# Nanobody variants against lipid A 3-O-deacylase

The target is lipid A 3-O-deacylase from Rhodobacterales: MKQFLLTAILALGLTGTAQAQSLILGVGYADFQHNGSRDQGVLSLEYQHTPFWERGRLSARLAGAATVHNNGDFHLGAGVAGEYALDRNWFIEASVLPGLYIEGEDSNTLGSRFEVRSLFGVGYRFDNGNALSLAITHKSNASISDFNPGVNSVLLRFHRSF

Our starting nanobody, numbered sequentially along the chain, is: QLQLVESGGGLVQAGGSLRLSCTASGRLAIAGWFRQGPGKEREFVASINGGSGSTYYADSVKGRFTISRDNAKNTLYLQMNSLKSEDTAVYYCAKLINLRYSRSYYSEDFVDVWGKGTRVTVSS

Predicted complex (target, then binder):
Amino acid sequence: MKQFLLTAILALGLTGTAQAQSLILGVGYADFQHNGSRDQGVLSLEYQHTPFWERGRLSARLAGAATVHNNGDFHLGAGVAGEYALDRNWFIEASVLPGLYIEGEDSNTLGSRFEVRSLFGVGYRFDNGNALSLAITHKSNASISDFNPGVNSVLLRFHRSF
Amino acid sequence: QLQLVESGGGLVQAGGSLRLSCTASGRLAIAGWFRQGPGKEREFVASINGGSGSTYYADSVKGRFTISRDNAKNTLYLQMNSLKSEDTAVYYCAKLINLRYSRSYYSEDFVDVWGKGTRVTVSS
């Protein structure tokens, strides 16, 4: 167990090469609504592949992410992530990751198993290619058409490039 | 505030060599050289990615110019060999935005901070 974790940490620490791929660890909170909602911890692990498209300061890449909540809810999504490089090492990021939402046990079940994670954030990129960003996320079910409050989260995101 | 100060410019005979230096007040991740000849638009010359070490050159200088850097001194260099009269220009050091995924930096659109410039005159 420790050696597997140490190996993963060492892999994230590699340097000195073209750094097109990234692994992103996100921690934060989900806040639903005041009515009966509770603050919930959120942990996310996201992989972004080498950009498939670049133009100027803008790049686009395939991404996949797994998200877990304190209440046992889980989202696994894959889609597209974009990044726009600003001056002075800042950047903005956005992504849309359609995926599967899985509930542990639940009263409202849940009418939906398909949910799209939307993300928007601002970050700072260090000279070695790693970054730190602050993002908001929104998950919603495209099959609910009347009123869809969704789930909002705030994430602090640690980017490791390799 | 990052500041970039070029040095090493001057008068040199055609066929000669000259080495430009650019000292930065802070760390440079991606940096490059641009130049502006008399009556011309500013154009890309060369760039270097400090992380990967990858370099890029304008076609007009390939094989003659070499960009390099010394991270310990926060200094960027441009070695210019086999100089021609058309290399006469004001040369600018530039800090480029960090496009860790991009492979080319041949536009002013990617410049974050400009240096003051140093004049190079190549006499025929």

Every structure and outcome here is predicted by a model, and none is measured in an experiment.

## N98S+F110N

We begin by shortening binder N98 and exchanging aromatic F110 for a small amide. The parent sequence has no reliable placement on the target, so we cannot say what either touches. The replacements are expected to hurt. The mutant cannot be placed either, leaving the cause unknown.

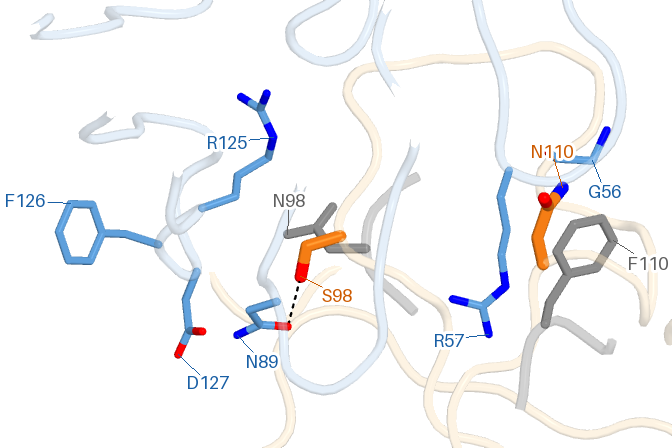
N98S+F110N near target R57 and R125, with old side chains in gray, new ones in orange and target residues in blue. Each close-up shows one of several predicted models, with close polar atoms joined by dashes; a bond that most other predictions lack is treated as absent in the text.

## I97H+D112H

Histidines take over from the binder's hydrophobic I97 and acidic D112, neither with known partners. The modelled interface deteriorates, and there is no trustworthy pose to tell us why.

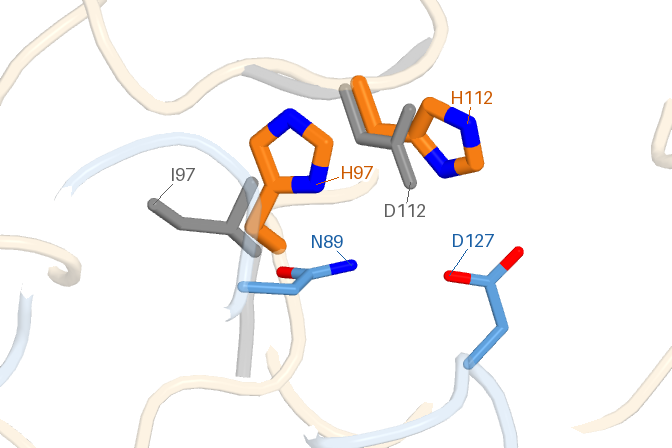
I97H+D112H near target N89 and D127, with the old binder laid onto the new pose.

## I97N+S102N

Now binder I97 and S102, whose contacts are undefined, both become asparagine. We expect this pair to hurt. Position 97 may dislike polar side chains, but neither replacement there is tested alone.

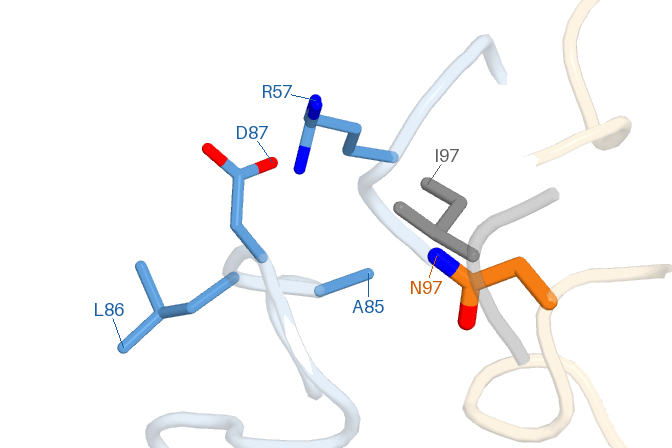
I97N with target R57, A85 and D87.

## K95L+D112Y

Here the binder gives up two charges, K95 and D112, with no established contacts. The modelled interface is about as good as before, so we keep the parent sequence. Y112 does settle against target D87 and R88, while L95 finds no lasting partner.

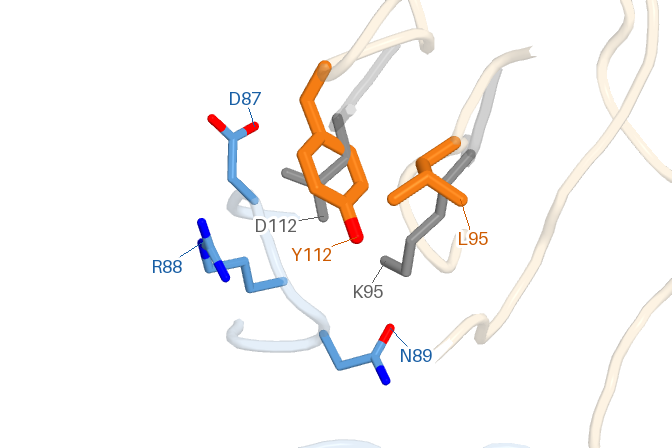
K95L+D112Y with target D87, R88 and N89.

## R100Y+D112Q

Tyrosine and glutamine neutralize binder R100 and D112, whose partners are uncertain. This combination is expected to hurt, and the docking stays too ambiguous for an explanation.

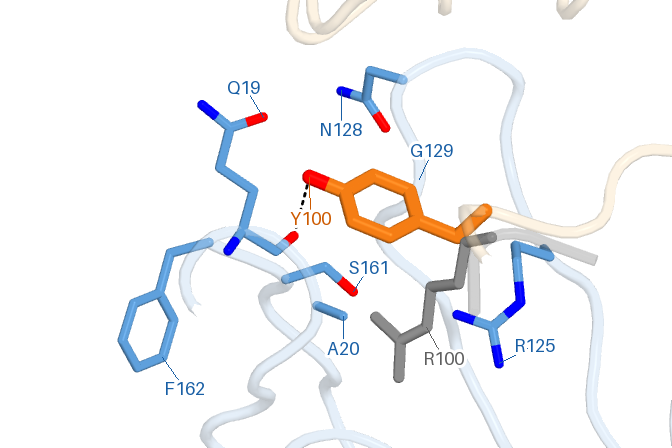
R100Y with target A20, R125 and S161.

## R100H+D112R

At the same two unplaced positions, we have a histidine and a charge reversal. Again the modelled interface deteriorates, with no dependable contacts to interpret.

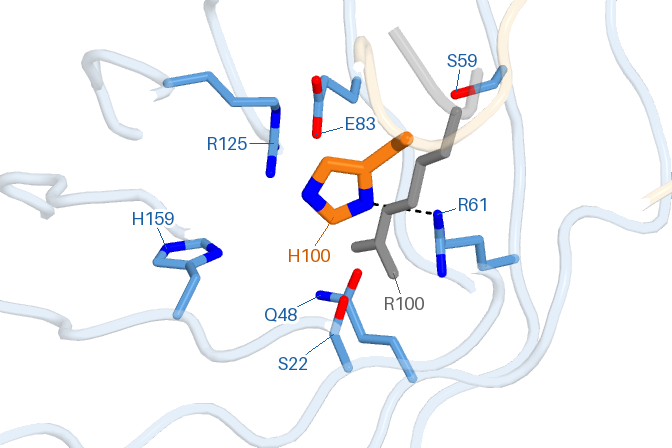
R100H near target R61, E83 and R125, with the old binder superimposed on the new pose.

## S52D+F110Y

Binder S52 becomes acidic and F110 gains a hydroxyl; neither has assignable contacts. The prediction hardly moves. The pose remains unresolved, and the starting nanobody is still our parent sequence.

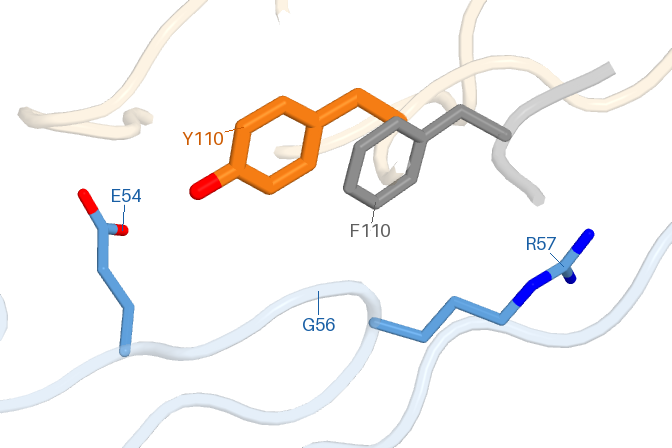
F110Y with target E54, G56 and R57.

## G51S+F110L

In that unplaced nanobody, G51 gains a small polar side chain and F110 trades its ring for leucine. The modelled interface improves, and this mutant becomes the parent sequence.

We now have a pose to read. L110 rests against target G56 and R57, while S51 just brushes target D127 and N128. Leucine may fit beside the glycine and the arginine's hydrocarbon stem better than a ring does, though we cannot divide the credit between the replacements.

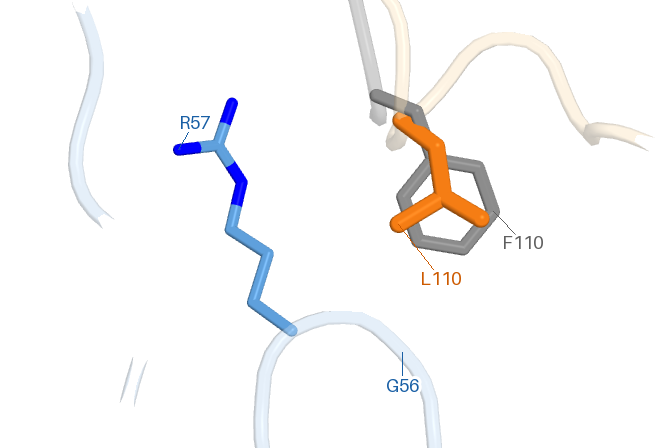
F110L with target G56 and R57.

## I97Y+R100E

Binder I97, which leans on target R57, becomes tyrosine, and R100 becomes glutamate. That arginine forms a salt bridge with target E83, hydrogen-bonds to target S22 and Q48, and lies against the target's positively charged R61 and R125.

Together the replacements are expected to hurt. The defined pose disappears. Tyrosine may be too bulky, or glutamate may be repelled by target E83.

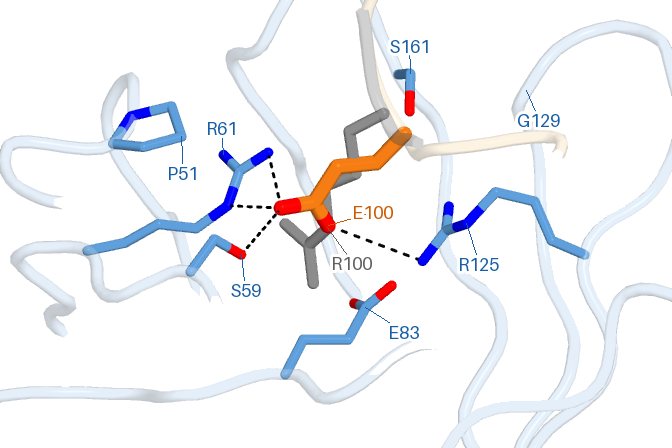
R100E with target R61, E83 and R125.

## I97V

Consider a single replacement: binder I97, against target R57, loses one carbon. The modelled interface improves greatly, and we carry valine forward.

V97 sits against target A85. Next door, binder N98 gains contact with target N89 and a hydrogen bond to the backbone of target R125. The smaller hydrophobic side chain probably lets this stretch of loop seat more closely. Notice how a replacement can change its neighbor's contacts too.

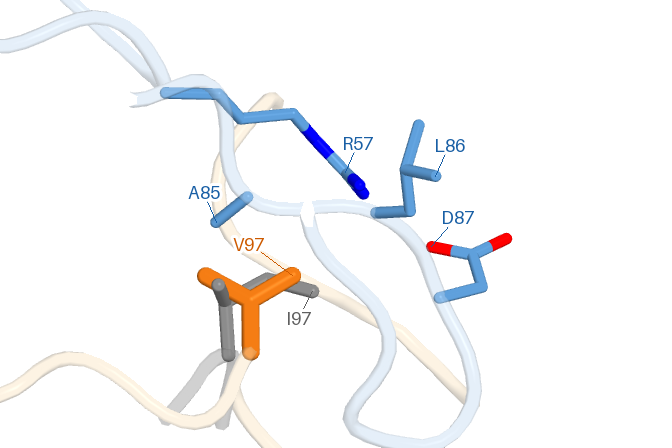
I97V with target R57, A85 and L86.

## N98Y+R103K

Binder N98 touches target N89 and R125 and hydrogen-bonds to the target backbone at R125 and F126. Binder R103 makes a salt bridge with target E54 and bonds to the backbone of target G56. With tyrosine and lysine in their places, the modelled interface deteriorates.

Y98 bonds to target Q19 and touches target R125 and G129, but the backbone bonds are gone. K103 scarcely reaches target E54, and binder Y101 loses its hydrogen bond there. New packing of binder V97 and L99 against target R57 apparently cannot compensate.

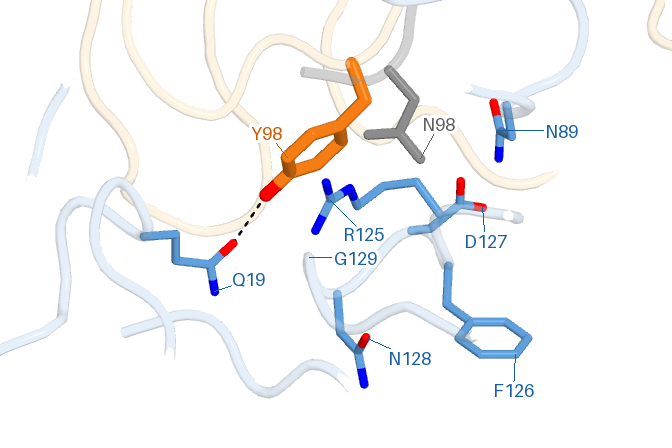
N98Y with target Q19, R125 and G129.

## R100S+R103E

Serine replaces binder R100, which pairs with target E83 beside target R61 and R125. Glutamate replaces binder R103, the partner of target E54. These changes are expected to hurt.

S100 hydrogen-bonds to target R61 and E83, but E103 holds no stable contact. Binder Y101 shifts toward target G56 and S59, giving up target A20 and its bond to target E54. Repulsion between E103 and target E54 is a plausible cause, although serine may contribute.

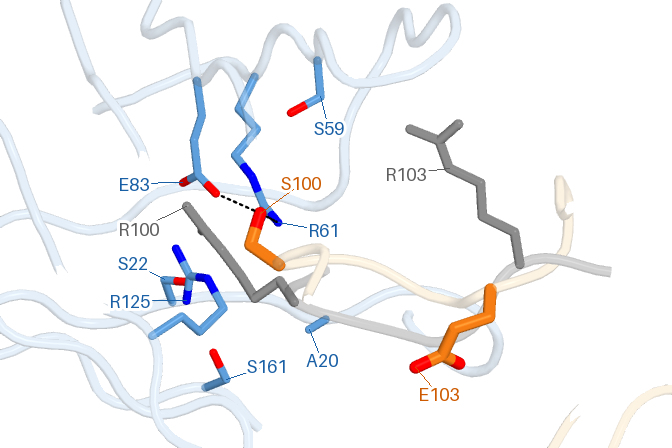
R100S+R103E with target R61, E83 and R125.

## R100G+R103P

What if those same arginines, bridging to target E83 and E54, become glycine and proline? This pair is expected to help, and both enter the parent sequence.

Both salt bridges vanish, and the new residues only graze the target. Elsewhere, binder S51 and N98 gain hydrogen bonds to the backbone of target D127, and V97 adds contact with target R57. Binder K95 and N98 let go of target N89, and N98 loses its bond to target R125.

Perhaps removing R100 relieves repulsion from target R61 and R125, while glycine and proline reshape the loop. The previous mutant also removes that charge, so relief alone is an incomplete explanation.

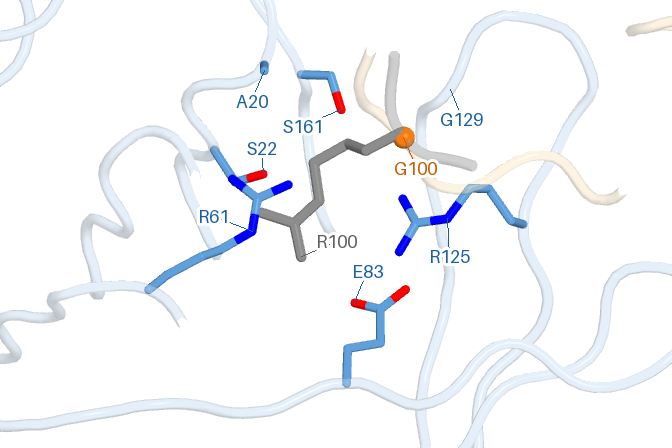
R100G with target A20, R61, R125 and S161.

## L99I

Binder L99 lies against target R57, and isoleucine moves its branch nearer the backbone. The modelled interface deteriorates. I99 makes only glancing contact with target E83, A85 and R125. Losing the packing on R57 probably outweighs a hydrogen bond gained between binder Y101 and target E54.

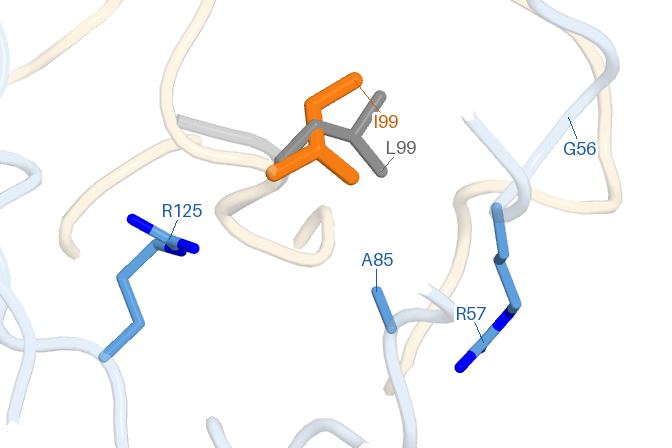
L99I with target R57, A85 and R125.

## G50W+S104P

Tryptophan replaces binder G50, which has no persistent partner, and proline replaces S104, which hydrogen-bonds to target E54 through both backbone and side chain. We expect the combination to hurt, so the parent sequence stands.

W50 finds nothing to hold, and P104 only skims target E54. Binder S51 also loses its bond to target D127, and V97 its contact with target R57. Proline lacks both a hydroxyl and a backbone NH, a likely cost here, though tryptophan's bulk may share the blame.

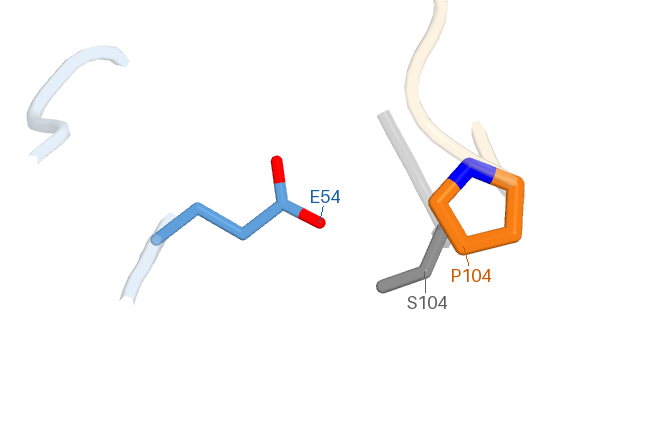
S104P with target E54.

## G51S+I97V+R100G+R103P+F110L

The best design overall carries these five replacements: QLQLVESGGGLVQAGGSLRLSCTASGRLAIAGWFRQGPGKEREFVASINGSSGSTYYADSVKGRFTISRDNAKNTLYLQMNSLKSEDTAVYYCAKLVNLGYSPSYYSEDLVDVWGKGTRVTVSS

Its modelled interface is greatly improved over the start, and is predicted with confidence.

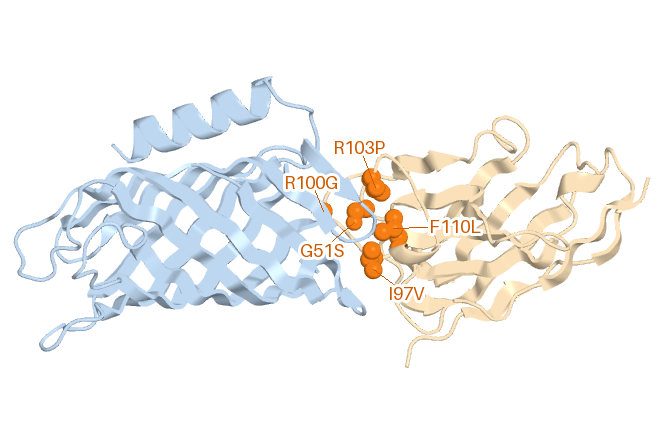
The final complex, with the target in pale blue, the binder in pale orange and side chains differing from the start as orange spheres.

So what does this target want? The predictions favor compact hydrophobic side chains around target R57: binder V97, which also reaches target A85, with leucines at 99 and 110. Single replacements support valine at 97 and leucine at 99 over isoleucine. The backbones of binder D109 and V111 also bond to that arginine.

Around this patch, the model favors small hydrogen-bonding residues: binder S51 and N98 for the target backbone around D127, and S104 for target E54. Binder R27 pairs with target D127, and aromatic Y101 covers target A20, P51, E54 and S59. At binder positions 100 and 103, glycine and proline together are preferred to two arginines.

The predictions discourage polar or bulky residues at binder 97, serine or tyrosine at 98, glutamate at 100 or 103, and proline at 104, although each of these warnings rests on paired replacements.